The starting design was an 81-residue minibinder that laid its second and third helices against a mostly helical patch of its target, an XRE family transcriptional regulator from Bacteroidota. All structures here were computed, and every effect on binding reflects how a prediction scored the interface, with nothing measured.

Target sequence: MKTPIKRICIYPKDIERITGKSYRQSARMLQAIKKSLNKLENELVTIEEFCQYAGLKIEQVEPLIFG

Starting binder sequence: NSFVRRVAREVRRLLLNRYPDEEPLVEALVSLIINDIVEIVEERVARGDSEEEIERVVRKELRNGIEEIEWLIRARRRQQQ

Predicted complex (target, then binder):
């Protein structure tokens, strides 16, 4: 895999687009996902990890990951 | 102060009763929600909002938090079947 994706990680802004919730809600949800994955506060959540957690296909989520 | 603590305790109890096997997730999210609510209350008090307005916002934020954790629990359980 040679780098076809601009971004590998998911951020609260992306969760806003996916869920329609506010930024504050999306930030809380991301932090809760991190804790569920046993990640430290400063560790990142990949798009793949998020999709696996949420039961979503990458192709459903990937078009919403930009900016 | 005492209002936020009381309502947060009620929400925690409700969620643990409904999802007894999700204690770590419930504890994490309730803690995050409480932190945000404290900030909101401090801002609204400084602004001079009435108690009724502050209570309305706190209840709204708690409802939002319940929706968030239920979304997360459903997502995880969807992964399991």

At the polar end of the site, binder Asp36, Glu61 and Glu68 formed salt bridges with target Arg28, while binder Leu29, Leu32 and Ile33 packed against that same arginine. At the more hydrophobic end, helix 3 placed Trp71 on target Thr19 and Met29, and Leu72 on target Ile33 and Tyr53. Binder Arg76 hydrogen-bonded to target Ser36, and binder Gln79 to the backbone of target Gln52.

The first mutant combined Leu72→Phe, Arg76→Tyr and Gln79→Leu in binder helix 3, and was predicted to improve binding greatly. Phe72 kept the leucine's contacts with target Ile33 and Tyr53 and also reached Ala32 and Ser36. Tyr76 gave up the hydrogen bond to target Ser36 and lay against Ser36 and Tyr53. Leu79 likewise lost its hydrogen bond, resting on target Gln52 and Tyr53. Elsewhere, binder Asp36, Glu39 and Glu43 gained salt bridges to target Arg24. Broader nonpolar coverage around Tyr53 probably helped, though no one mutation could be credited. This became the working design.

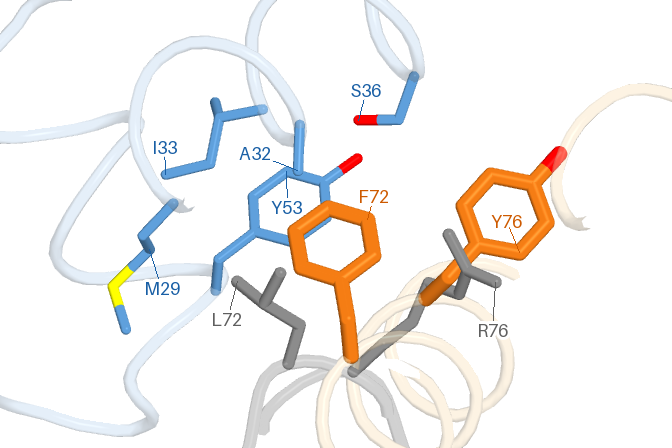
Leu72→Phe and Arg76→Tyr beside target Ala32, Ile33, Ser36 and Tyr53, with old side chains gray, new ones orange and target residues blue. Here and below, any dashes link polar atoms that lie close in one sampled model; the description keeps to bonds found in a majority of the models.

Leu29→Tyr, Lys60→Arg and Glu68→Asp together were predicted to weaken binding and were not kept. On helix 2, Tyr29 added target Arg28 to the leucine's contact with Ala32. On helix 3, position 60 had no lasting contact either way, while Asp68 preserved the bonds to target Gln25 and Arg28 and gained a salt bridge to Lys21. These richer contacts did not explain the decline.

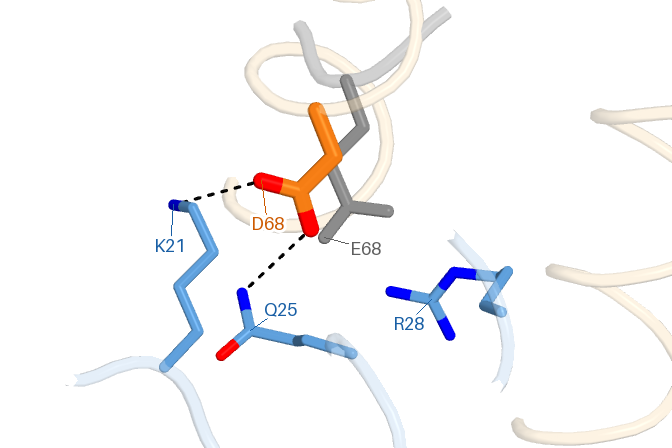
Glu68→Asp with target Lys21, Gln25 and Arg28.

A mutant with Ile40→Leu, Leu62→Val and Tyr76→Arg was far inferior by the score. It could not be placed reliably on the target, so its new contacts were unknown. In the working design, Ile40 touched target Arg24, Leu62 had no steady partner, and Tyr76 covered target Ser36 and Tyr53. Restoring arginine may have cost useful ring packing, but the other mutations could also have mattered.

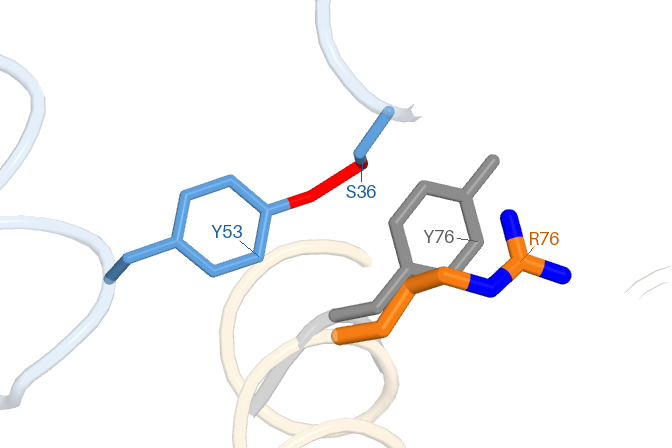
Tyr76→Arg near target Ser36 and Tyr53.

With Ile40→Met, Glu43→Gln and Leu79→Lys, the design was expected to be a much weaker binder, and no dependable complex emerged. Ile40 and Glu43 had both met target Arg24, and neutral glutamine could not reproduce the glutamate's salt bridge. Lysine also brought a charge to where Leu79 had rested on target Gln52 and Tyr53. Either change was a plausible cost.

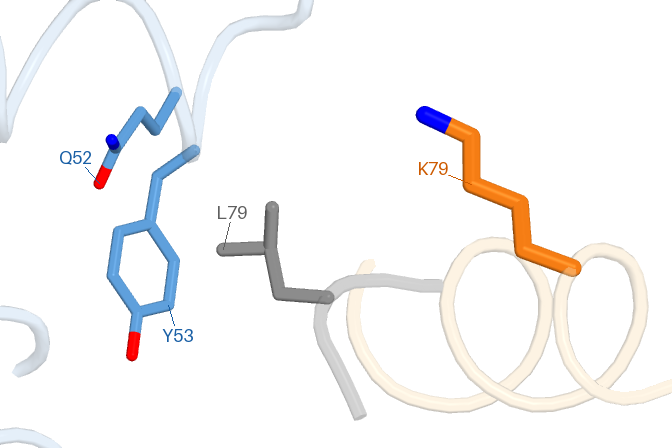
Leu79→Lys, overlaid on the earlier design's pose, with target Gln52 and Tyr53.

Glu68→Met, Trp71→Ser and Leu79→Val were predicted to impair binding severely, leaving the binder's position uncertain. Methionine lacked the carboxylate that had engaged target Gln25 and Arg28. Serine offered little in place of the broad ring on target Met29 and Ala54, and valine had less reach than leucine toward Gln52 and Tyr53. Helix 3 probably lost support at several points.

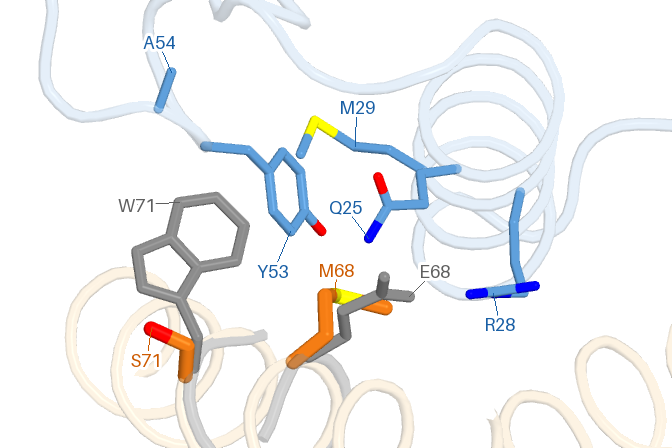
Glu68→Met and Trp71→Ser, overlaid on the earlier pose, with target Gln25, Arg28, Met29, Tyr53 and Ala54.

The combination of Asp36→Glu, Ile40→Val and Leu79→Met scored as greatly inferior. Asp36 had bridged target Arg24 and Arg28, Ile40 had packed against Arg24, and Leu79 against Gln52 and Tyr53. Each replacement kept its chemical class, which suggested that length or shape mattered at one or more of these positions. There was no trustworthy pose to show which.

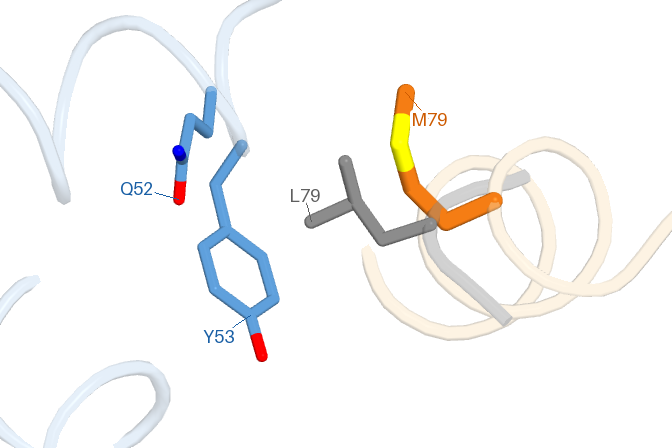
Leu79→Met, overlaid on the earlier pose, beside target Gln52 and Tyr53.

Glu39→Pro, Glu68→Asp and Ala75→Ile were predicted to weaken binding sharply, and the docking was unresolved. Proline removed the charge that had paired with target Arg24 and, lacking a backbone amide hydrogen, may have distorted helix 2. Isoleucine may have crowded target Tyr53, where the small Ala75 had fitted. The effect of shortening the acid facing Gln25 and Arg28 could not be separated out.

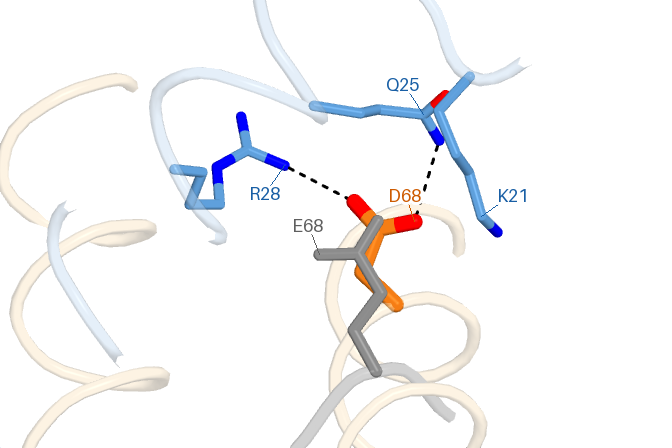
Glu68→Asp alongside target Lys21, Gln25 and Arg28.

The mutant carrying Ile40→Met, Glu43→Asp and Phe72→Tyr was expected to be a far weaker binder. The first two mutations altered side chains that had met target Arg24. The third added a hydroxyl to the ring seated among target Ala32, Ile33, Ser36 and Tyr53. Burying a hydroxyl without a partner is costly, but with no credible bound structure this remained a guess.

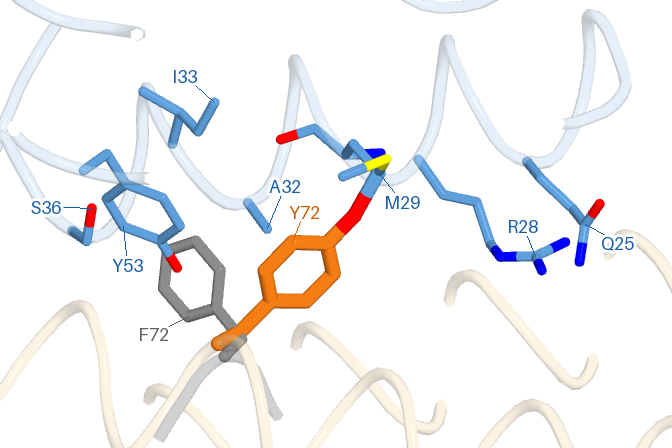
Phe72→Tyr among target residues including Met29, Ala32, Ile33, Ser36 and Tyr53.

Leu29→Tyr alone was predicted to impair binding heavily. Leucine had sat against target Ala32, and the larger, more polar ring may have fitted that spot poorly. This mutant had no settled placement, although Tyr29 had been accommodated earlier alongside Arg60 and Asp68, so its cost seemed to depend on the surrounding sequence.

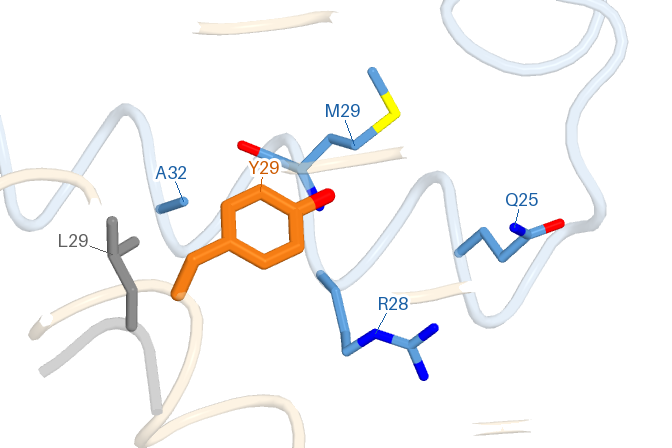
Leu29→Tyr with target Gln25, Arg28, Met29 and Ala32.

Glu52→Ala, Glu68→Asp and Phe72→Leu left predicted binding about the same, and the working design stood. Binder position 52 had no steady contact before or after. Asp68 held the salt bridge to target Arg28 but not the hydrogen bond to Gln25, and Leu72 kept target Ala32, Ile33 and Tyr53 but lost Ser36. Target Tyr53 gained binder Trp71 as a partner and lost Tyr76, while helix 2 shed some contact with both target arginines. The tie could have concealed opposing effects.

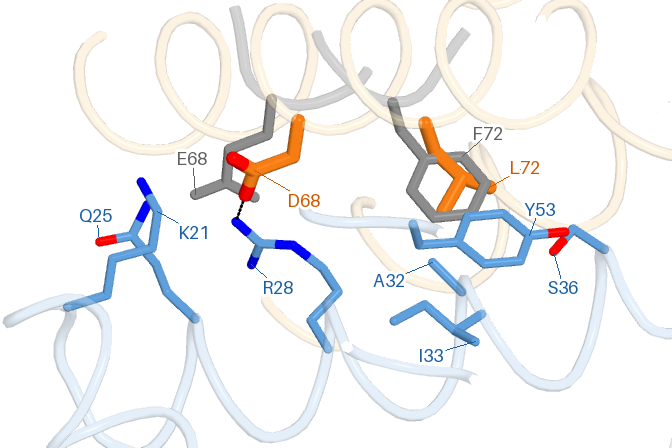
Phe72→Leu and Glu68→Asp with target Lys21, Gln25, Arg28, Ala32, Ile33, Ser36 and Tyr53.

By the score, Gly65→Val in helix 3 was far inferior. The glycine had no persistent target contact and the mutant had no reliable pose, so contacts offered no explanation. A branched side chain may simply have lacked room there.

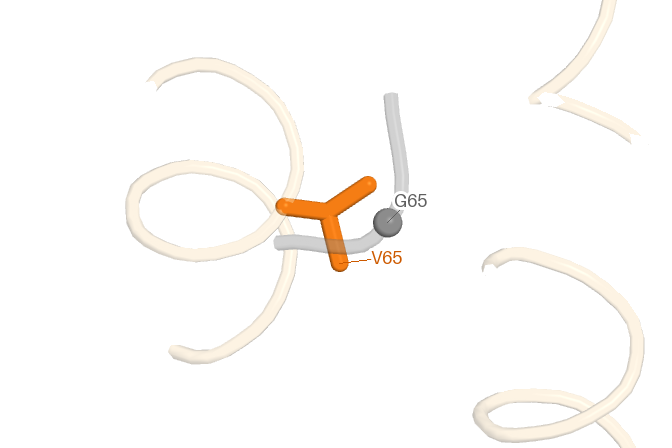
Gly65→Val, with no target residue near enough to draw.

Leu25→Phe, Leu29→Phe and Arg78→Ala gave what was expected to be a much weaker binder, with an uncertain fit to the target. The two helix 2 leucines had touched target Ser36 and Ala32, respectively, where rigid rings may have been too bulky. Alanine also could not supply Arg78's hydrogen bonds to the backbone of target Gln52 and Tyr53.

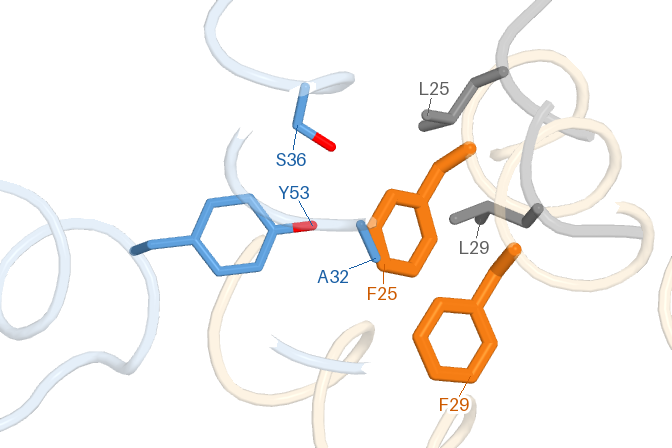
Leu25→Phe and Leu29→Phe near target Ala32, Ser36 and Tyr53.

Introducing Glu23→Lys, Ile33→Ser and Asn64→Lys was predicted to weaken binding drastically, and no convincing arrangement was found. Of these binder residues, only Ile33 had been in steady contact, against target Arg28. Serine probably lost that packing, and the added positive charge may have been unwelcome near a site rich in arginine and lysine.

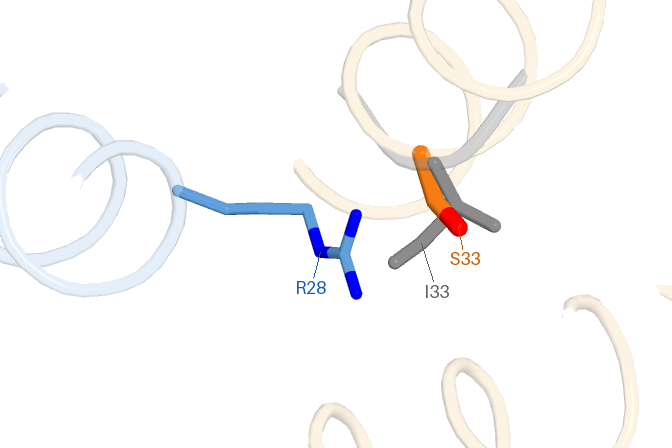
Binder Ile33→Ser, overlaid on the earlier pose, beside target Arg28.

The single mutation Leu79→Asn was greatly inferior by the score and left the complex poorly defined. Asparagine resembles leucine in size but is polar, so the result suggested that nonpolar packing against target Gln52 and Tyr53 was important near the end of helix 3.

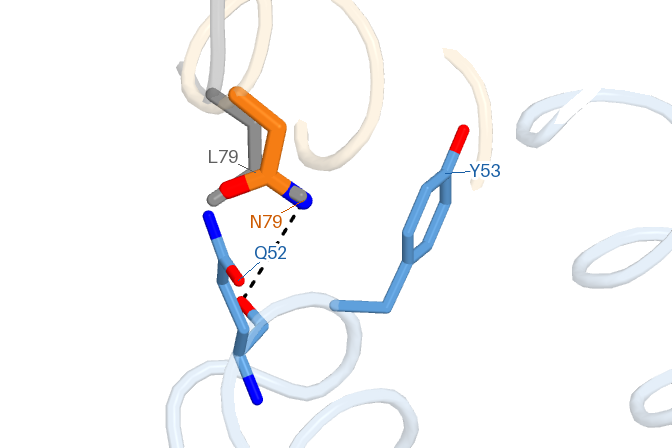
Leu79→Asn with target Gln52 and Tyr53.

Binder Ile33→Gly was predicted to impair binding severely, with no secure pose to inspect. It removed the side chain that had leaned on target Arg28, whose hydrocarbon stem can pack much like a nonpolar residue. Glycine's flexibility may also have destabilized helix 2.

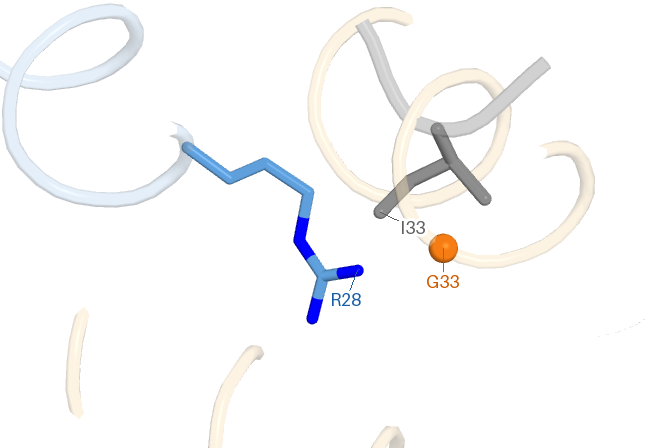
Binder Ile33→Gly next to target Arg28.

Glu68→Asp alone was predicted to strengthen binding greatly. Like the glutamate, Asp68 hydrogen-bonded to target Gln25 and paired with Arg28, but it also formed a salt bridge with Lys21. The shorter side chain apparently held its charge where both basic residues could reach it. Binder Trp71 gained contact with target Tyr53 as Tyr76 lost it. This mutant became the working design, and its result implied that accompanying mutations had masked the aspartate's benefit in the earlier combinations.

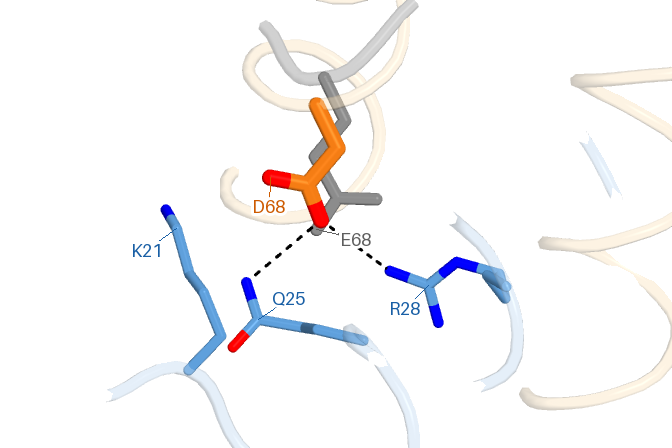
Glu68→Asp beside target Lys21, Gln25 and Arg28.

On this background, Ile33→Gly, Phe72→Leu and Tyr76→His were far inferior by the score, and the binder could not be positioned with confidence. All three shrank side chains that had packed on the target: binder Ile33 on Arg28, Phe72 on the patch around target Ile33 and Tyr53, and Tyr76 on Ser36. The glycine had already scored badly alone and may have been enough to cause the drop.

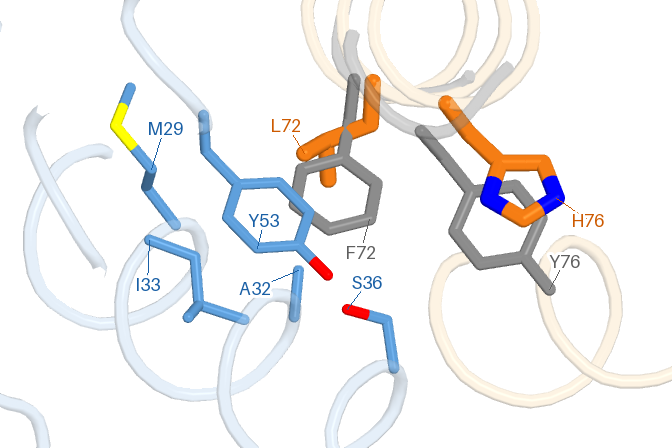
Phe72→Leu and Tyr76→His, overlaid on the earlier pose, with target Met29, Ala32, Ile33, Ser36 and Tyr53.

Gly65→Val, now alongside Asp68, was predicted to weaken binding sharply. In the working design the glycine only grazed target Arg28, and the mutant's contacts could not be determined. Valine may have crowded that arginine or the binder's own helices, consistent with its poor showing on both backgrounds.

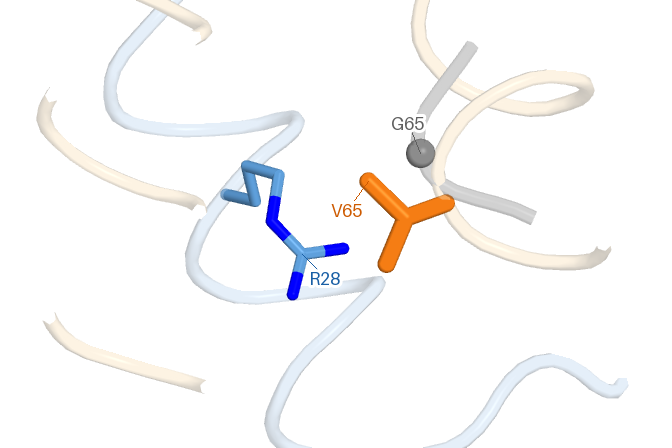
Gly65→Val near target Arg28.

The Phe72→Met mutant was expected to be a much weaker binder and yielded no dependable complex. Phenylalanine had spanned target Ala32, Ile33, Ser36 and Tyr53. Methionine is also hydrophobic, but its slender, flexible chain probably filled that surface less well than the flat ring.

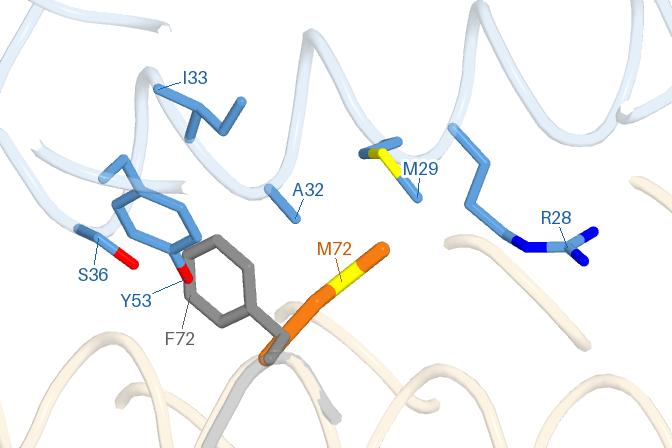
Phe72→Met among target Arg28, Met29, Ala32, Ile33, Ser36 and Tyr53.

The best design overall carried Glu68→Asp, Leu72→Phe, Arg76→Tyr and Gln79→Leu. Its interface was modelled with confidence, and it was expected to be a far stronger binder than the starting design.

Final binder sequence: NSFVRRVAREVRRLLLNRYPDEEPLVEALVSLIINDIVEIVEERVARGDSEEEIERVVRKELRNGIEDIEWFIRAYRRLQQ

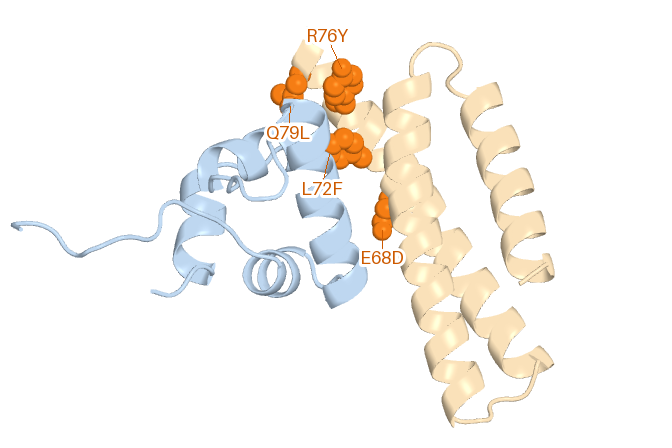
The whole final complex, with the target pale blue, the binder pale orange and side chains that differ from the start as orange spheres.

Taken together, the predictions favored a binder that matched both ends of the site. At the basic end they favored short acids, with binder Asp68 engaging target Lys21, Gln25 and Arg28, and binder Asp36 pairing with Arg28. Aliphatic residues on helix 2 completed that region: Leu29 on target Ala32, Leu32 and Ile33 on target Arg28, and Ile40 on target Arg24. Around target Tyr53 they favored aromatic and nonpolar packing, most clearly phenylalanine at binder position 72 and leucine at 79. Binder Trp71, Ala75 and Tyr76 and the hydrogen bonds from Arg78 to the target backbone also belonged to that interface, though none was tested alone.

The clearest things to avoid in the binder, judging from single mutations, were tyrosine at 29, glycine at 33, valine in place of Gly65, methionine at 72 and the polar asparagine at 79. Even within a chemical class, the predictions favored particular side-chain lengths and shapes.